Q: The target is the glyoxalase/fosfomycin resistance/dioxygenase domain-containing protein from Eubacteriales.

Target sequence: MEMKLTYIAIHTAKPERMKDFYVKYLGAVVDEPRPVGKEGPEADTGLADRASCRTVYNLSFEGGVKIRLVPERPVIGDTSSAVSPAMQARPSYSVCLTFTVGSRKRVNELTGRLITEGYDVIYEPGFYGMEHYSSSVFDPEGNVIELVA

Starting minibinder: PPLSLEEQIEKLEPMLKEAYEKNPEAFAPVAAGDEEDVAGLSPAEKVVDFYASSPEMIRKGIERYEKVMAAQ

Computed backbone of the complex, before any changes:
């Protein structure tokens, strides 16, 4: 029996910023956005930022990996949580997304650009271990990204 | 006025070439790189290209130069 990883889903309150980050810096290509829920198409109106209209972004990367950005459902009114207690207690950095950027120089250049653009660097480019040249930064949601040569 | 990035790289280049000649082993992982984007560069040129790649790498290049020159 063969099992395949289909995509990684990232739940975020910042789907537009997340999409822009992955497209701009990490080589993502946006598949056609698809709405979630019953309200249908994307609505970049005042109503679009309310509970009844959400857009899911599917990001494709070279090599076939996919990331799905799922907008978090706003909590309105009467209950404290749409998220299970186990999810609320999880550390935010139990998963790291690692991107091969093609060379040591490209790791340096991309990390430098991210620093200039105001993103937080977890560790600067360097040799960590015997053969790995890498840096690490946070994405806009605070997920750990590793950039490797 | 502060030096532009280009001016910093122009100053860094002769420093790193000098340091490489004095102690090539201080730069061994970088000087021995075989990645496509440095194909055709000499070992000393690879060192310069590597440290010129961002402002934080320029700073690290200067620090490496200082360590090499301070060694007796």

A: All structures and binding effects here are computed, not measured, and may be mistaken.

Q: The binder's K60, in helix 4, forms a salt bridge with the target's E124 and a hydrogen bond to the backbone of its P125. What does K60->H do?

A: It is predicted to be tolerated, with about equal binding, so the starting design remains the current lead. Histidine hydrogen-bonds to E124, which may offset the lost lysine contacts.

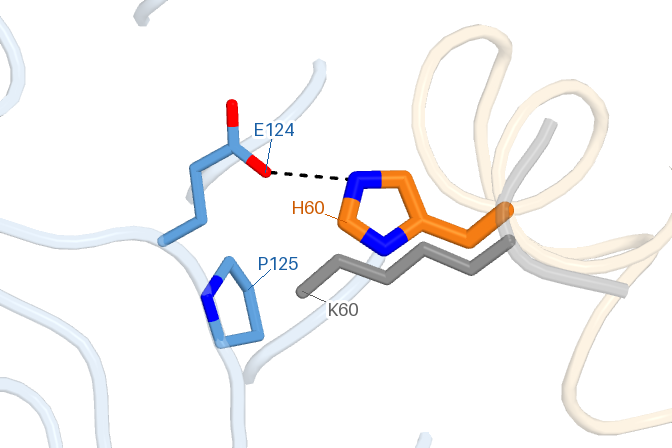
K60->H near the target's E124 and P125, with the old side chain gray, the new one orange and target residues blue. Dashes in these pictures mark polar contacts in a single prediction; the text goes by what most predictions agree on, which may be fewer bonds.

Q: And P29->R? This helix 2 proline rests against the target's F127, and its backbone hydrogen-bonds to the target's R104.

A: That is predicted to impair binding severely, and no reliable bound arrangement emerges. A long, positive side chain probably fits poorly between an aromatic ring and another arginine.

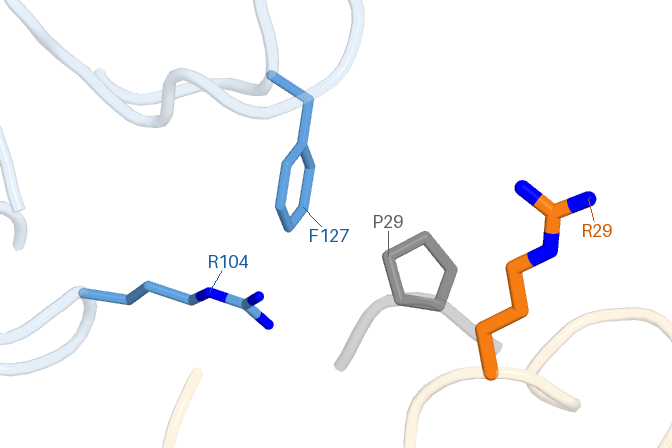
P29->R overlaid on the earlier pose, beside the target's R104 and F127.

Q: What about P29->A/E35->D? The binder's loop residue E35 touches the target's S103 and R104, with both a salt bridge to R104 and a hydrogen bond to its backbone.

A: Predicted binding is essentially unchanged, and the current lead stays. Alanine preserves proline's contacts, while aspartate keeps S103 and the backbone bond but loses the salt bridge. That bridge seems dispensable here.

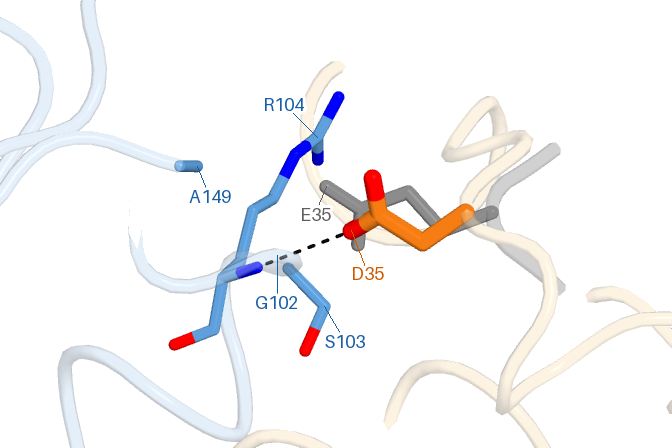
E35->D with the target's G102, S103, R104 and A149.

Q: E35->Q/D49->Y changes that glutamate along with a helix 3 aspartate that pairs with the target's K105. How does it fare?

A: It is a far poorer predicted binder, with no dependable pose. Removing negative charges opposite the target's R104 and K105 is a plausible cause, though neither change is isolated.

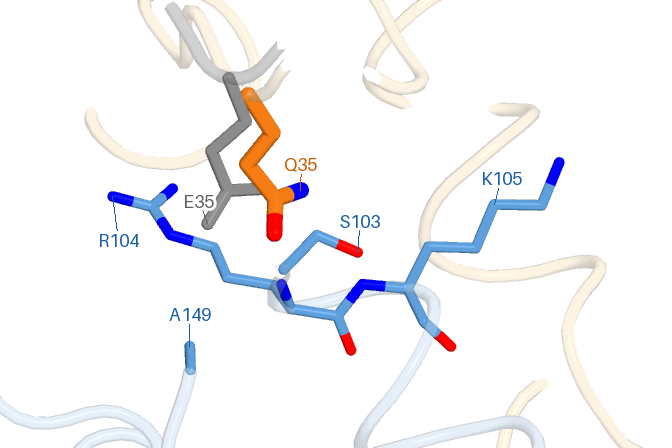
E35->Q overlaid on the earlier pose, with the target's S103, R104, K105 and A149.

Q: What happens with V30->N/K60->I? In helix 2, V30 leans on the target's F127, while K60 reaches its E124 and P125.

A: The design is predicted to bind much more weakly, and its placement is uncertain. Asparagine is a polar partner for an aromatic ring, and isoleucine cannot hydrogen-bond to a carboxylate; either could be responsible.

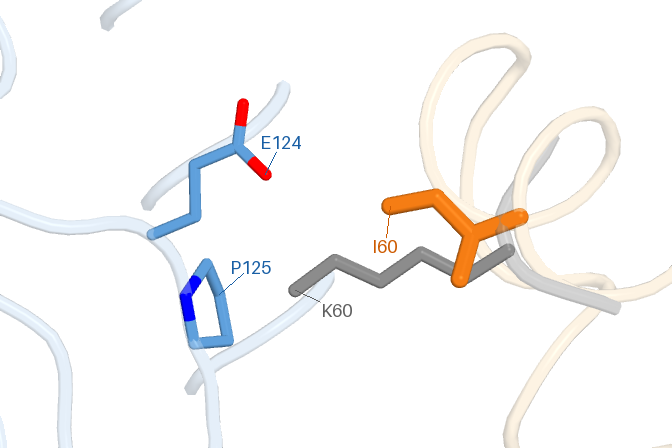
K60->I overlaid on the earlier pose, near the target's E124 and P125.

Q: The binder's loop residue G33 only grazes the target's R104. What does G33->D give?

A: It is predicted to be damaging, and the pose is unreliable. Despite the opposite charge nearby, the loop may need backbone angles that glycine adopts most easily.

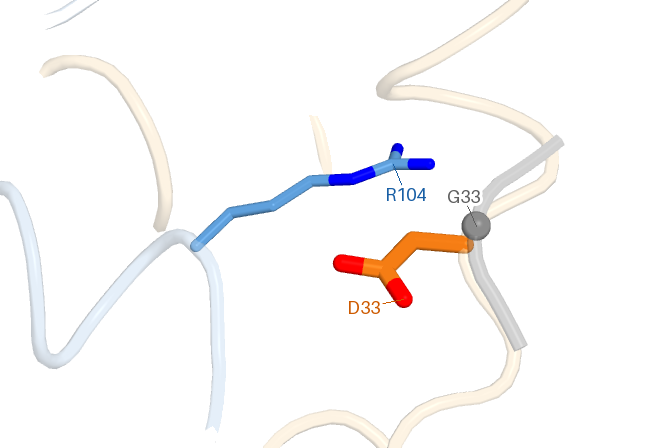
G33->D beside the target's R104.

Q: Consider S53->T/E56->V. S53, in helix 3, hydrogen-bonds to the target's N108, and E56, in helix 4, lies against its I115.

A: The pair is predicted to improve binding and becomes the current lead. T53 nestles against the target's K105, N108 and E109, and V56 meets its I115 and E124. The binder's D37 and M57 gain contact with the target's K105 and P125 respectively, while K60 loses its backbone bond. Threonine's extra methyl and a nonpolar partner for I115 may both help, but their shares are unknown.

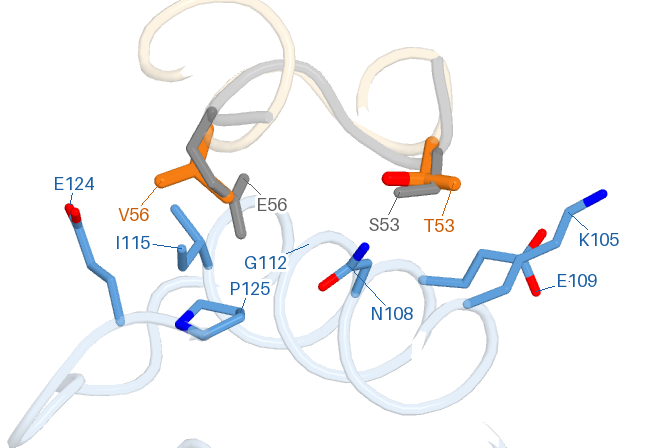
S53->T/E56->V among the target's K105, N108, E109, G112, I115, E124 and P125.

Q: From there, V56->F/K60->V replaces the valine against the target's I115 and E124, and the lysine paired with E124. What follows?

A: Predicted binding is sharply impaired, leaving no trustworthy pose. Phenylalanine may be too bulky, or valine may deprive the target's E124 of a polar partner.

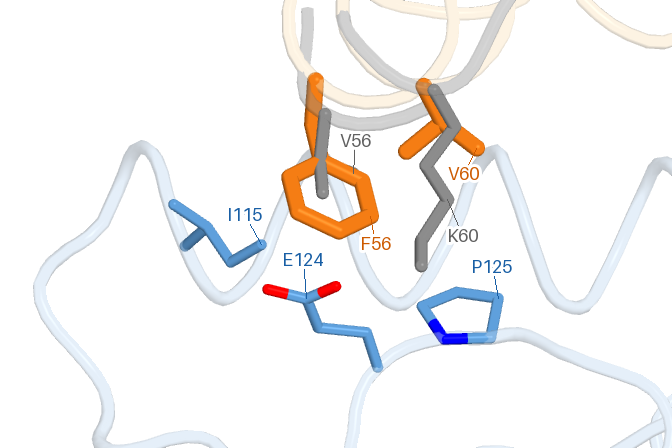
V56->F/K60->V near the target's I115, E124 and P125.

Q: How about E35->Y/M57->Y? E35 engages the target's S103 and R104, and M57, in helix 4, touches its N108 and P125.

A: This is predicted to be very damaging, and the binder finds no convincing position. Lost charge or a rigid ring crowding either site could explain it.

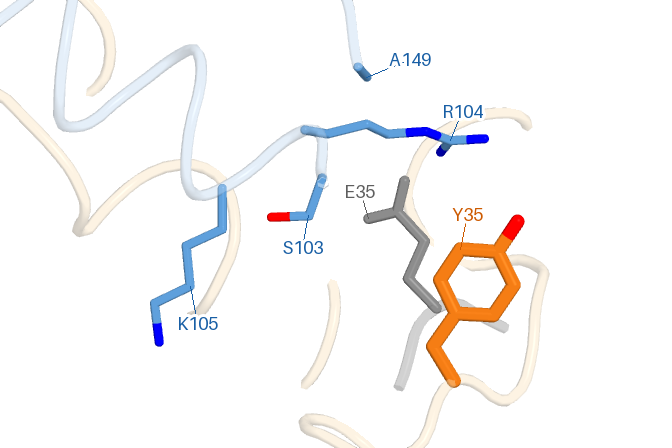
E35->Y overlaid on the earlier pose, with the target's S103, R104, K105 and A149.

Q: E35->N/V56->R alters the same glutamate and the valine beside the target's I115. What is the result?

A: A much poorer predicted binder, without a credible pose. The loop loses an acid, and a long, charged residue faces a nonpolar one on the target; either might be costly.

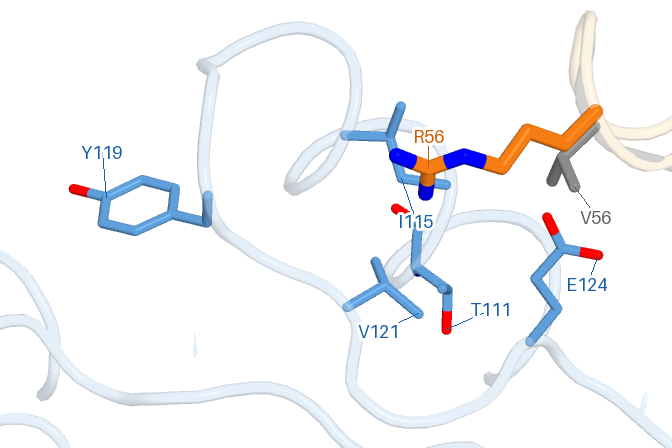
V56->R overlaid on the earlier pose, near the target's T111, I115, Y119, V121 and E124.

Q: What does P29->R do in the current lead, where proline still meets the target's R104 and F127?

A: It is again predicted to bind far more weakly, with an unresolved pose. The changes at binder positions 53 and 56 apparently cannot compensate.

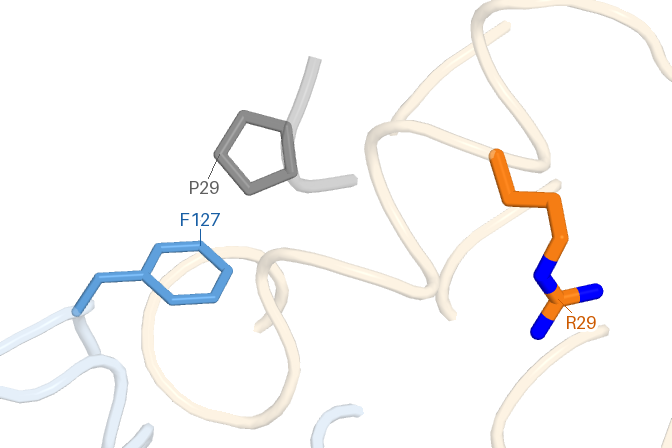
P29->R overlaid on the earlier pose, beside the target's F127.

Q: And K60->Y alone, replacing the salt bridge to the target's E124?

A: It is predicted to impair binding greatly, and no clear pose forms. Tyrosine can donate a hydrogen bond, so its size or geometry may be the obstacle.

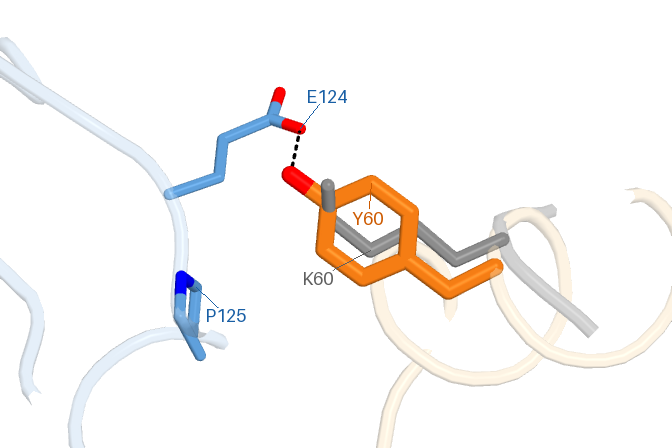
K60->Y near the target's E124 and P125.

Q: P1->N/K60->H changes the binder's first residue, which has no lasting target contact, and that same lysine. How does it compare?

A: It is predicted to be advantageous and becomes the current lead. H60 hydrogen-bonds to the target's E124, while N1 makes no lasting contact. K60->H alone made little difference in the starting design, so the gain could reflect its new neighbors or the terminal change; the contacts do not say.

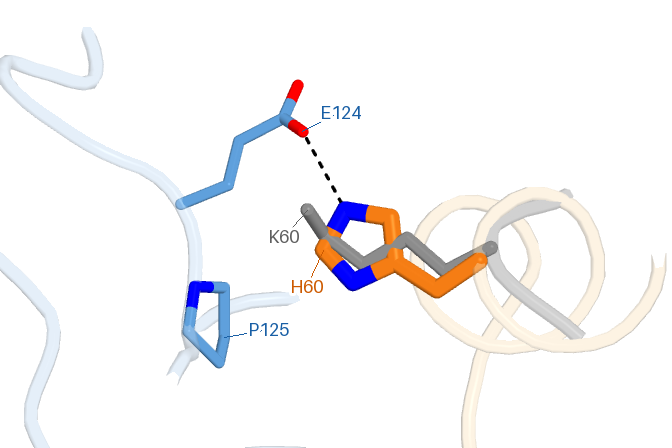
K60->H near the target's E124 and P125.

Q: S54, in the loop between binder helices 3 and 4, brushes the target's N108 and G112. What about S54->A?

A: This design is predicted to bind more tightly and takes over as the current lead. Alanine's own contact stays slight, but another binder loop shifts. D34 replaces E35 in bonding to the backbone of the target's R104, and E36 touches its S103 and forms a salt bridge with its R106. The benefit may be indirect, though the link to alanine is unclear.

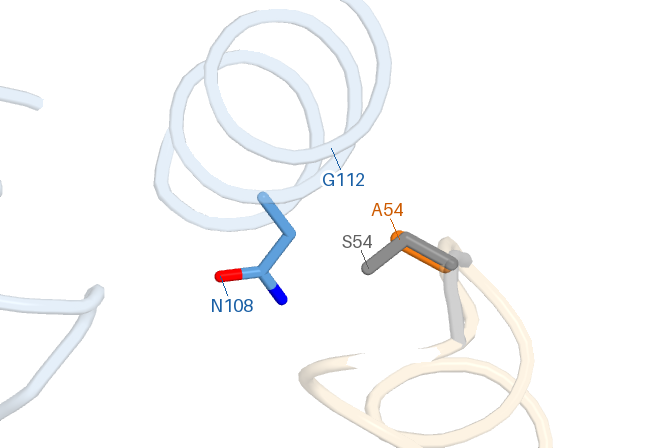
S54->A beside the target's N108 and G112.

Q: What does E36->D/R59->V do? E36 pairs with the target's R106, and R59, in helix 4, with its E124.

A: Binding is predicted to be impaired. Neither new residue holds a steady contact, and E35 takes back the backbone bond from D34. Aspartate is probably too short and valine has no charge, so either lost salt bridge could matter.

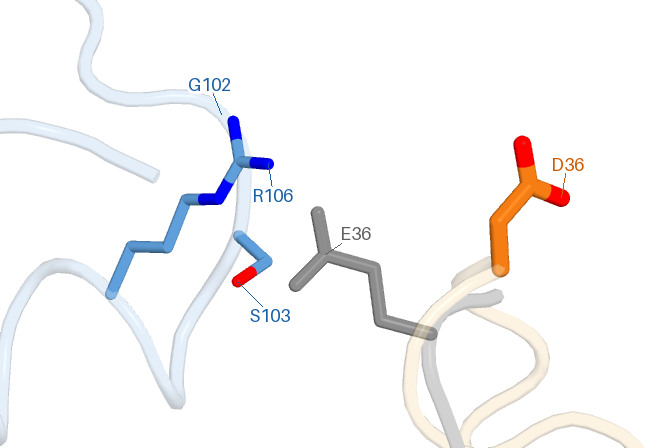
E36->D with the target's G102, S103 and R106.

Q: With S54->A in place, what of P29->R, at the proline touching the target's R104 and F127?

A: Once more it is a far poorer predicted binder with no settled pose. Since alanine was tolerated in a paired change, arginine's bulk or charge seems likelier to be the cause than losing proline.

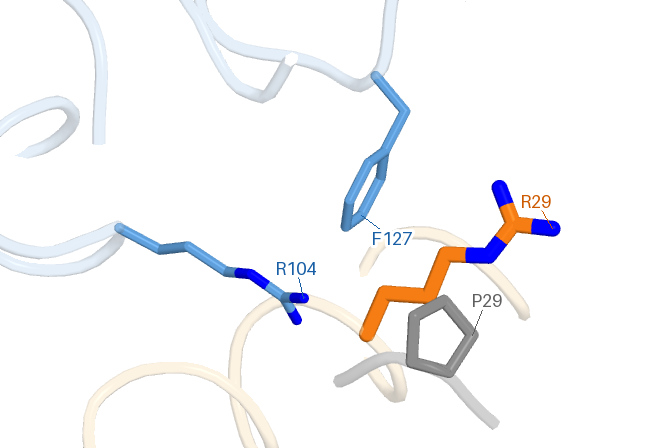
P29->R beside the target's R104 and F127.

Q: And G33->D in this lead, where glycine still skims the target's R104?

A: It is predicted to bind more weakly. D33 does form a salt bridge with R104, but D34 loses its bond to that residue's backbone, and E36 its bridge to the target's R106. Replacing glycine probably distorts the loop, costing more than the new pairing returns.

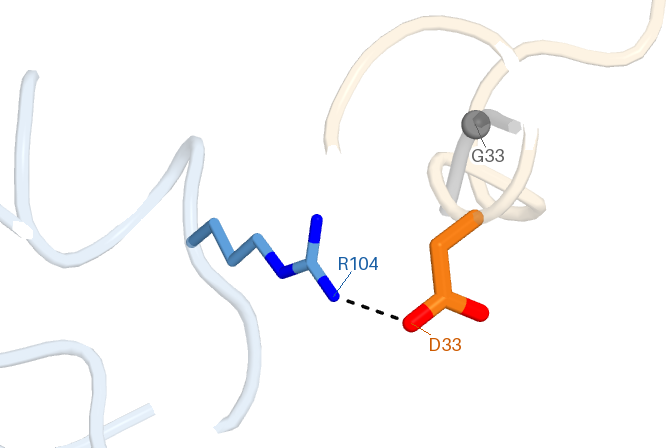
G33->D next to the target's R104.

Q: Which design is best overall?

A: The one carrying P1->N/S53->T/S54->A/E56->V/K60->H, a far better predicted binder than the start, with a confidently modelled interface.

Its sequence: NPLSLEEQIEKLEPMLKEAYEKNPEAFAPVAAGDEEDVAGLSPAEKVVDFYATAPVMIRHGIERYEKVMAAQ

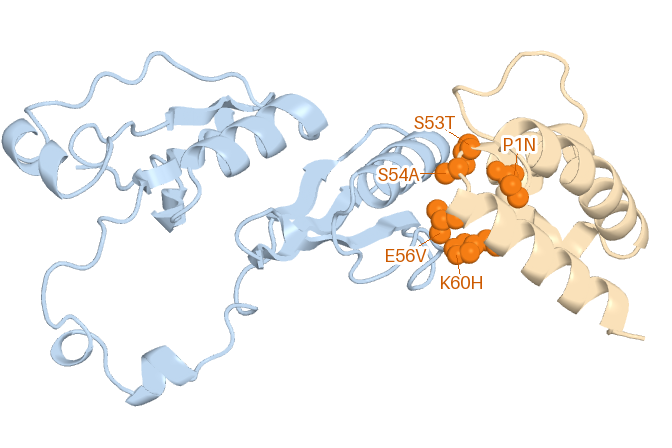
The final complex, with the target pale blue, the binder pale orange and side chains that differ from the start as orange spheres.

Q: What does this target want from a binder?

A: The predictions favor acids facing the target's basic stretch from R104 to R106. The binder's D34 bonds to R104's backbone, E36 pairs with R106, and D37 and D49 pair with K105. An acid at binder position 35 also looks prudent, although it was only removed in paired changes.

They favor compact nonpolar residues, P29 and V30, against the target's F127, with the binder's F50 against R104 and Y133. Along the target's helix, the best design places T53 at N108, A54 near G112, V56 at I115, and M57 between N108 and P125. The target's E124 takes hydrogen-bond donors, here R59 and H60.

The predictions argue against arginine at binder position 29, aspartate in place of G33, and tyrosine at 60. On the weaker evidence of paired changes, also avoid large residues at 56 and 57, aliphatic ones at 59 and 60, asparagine at 30, and shortening E36.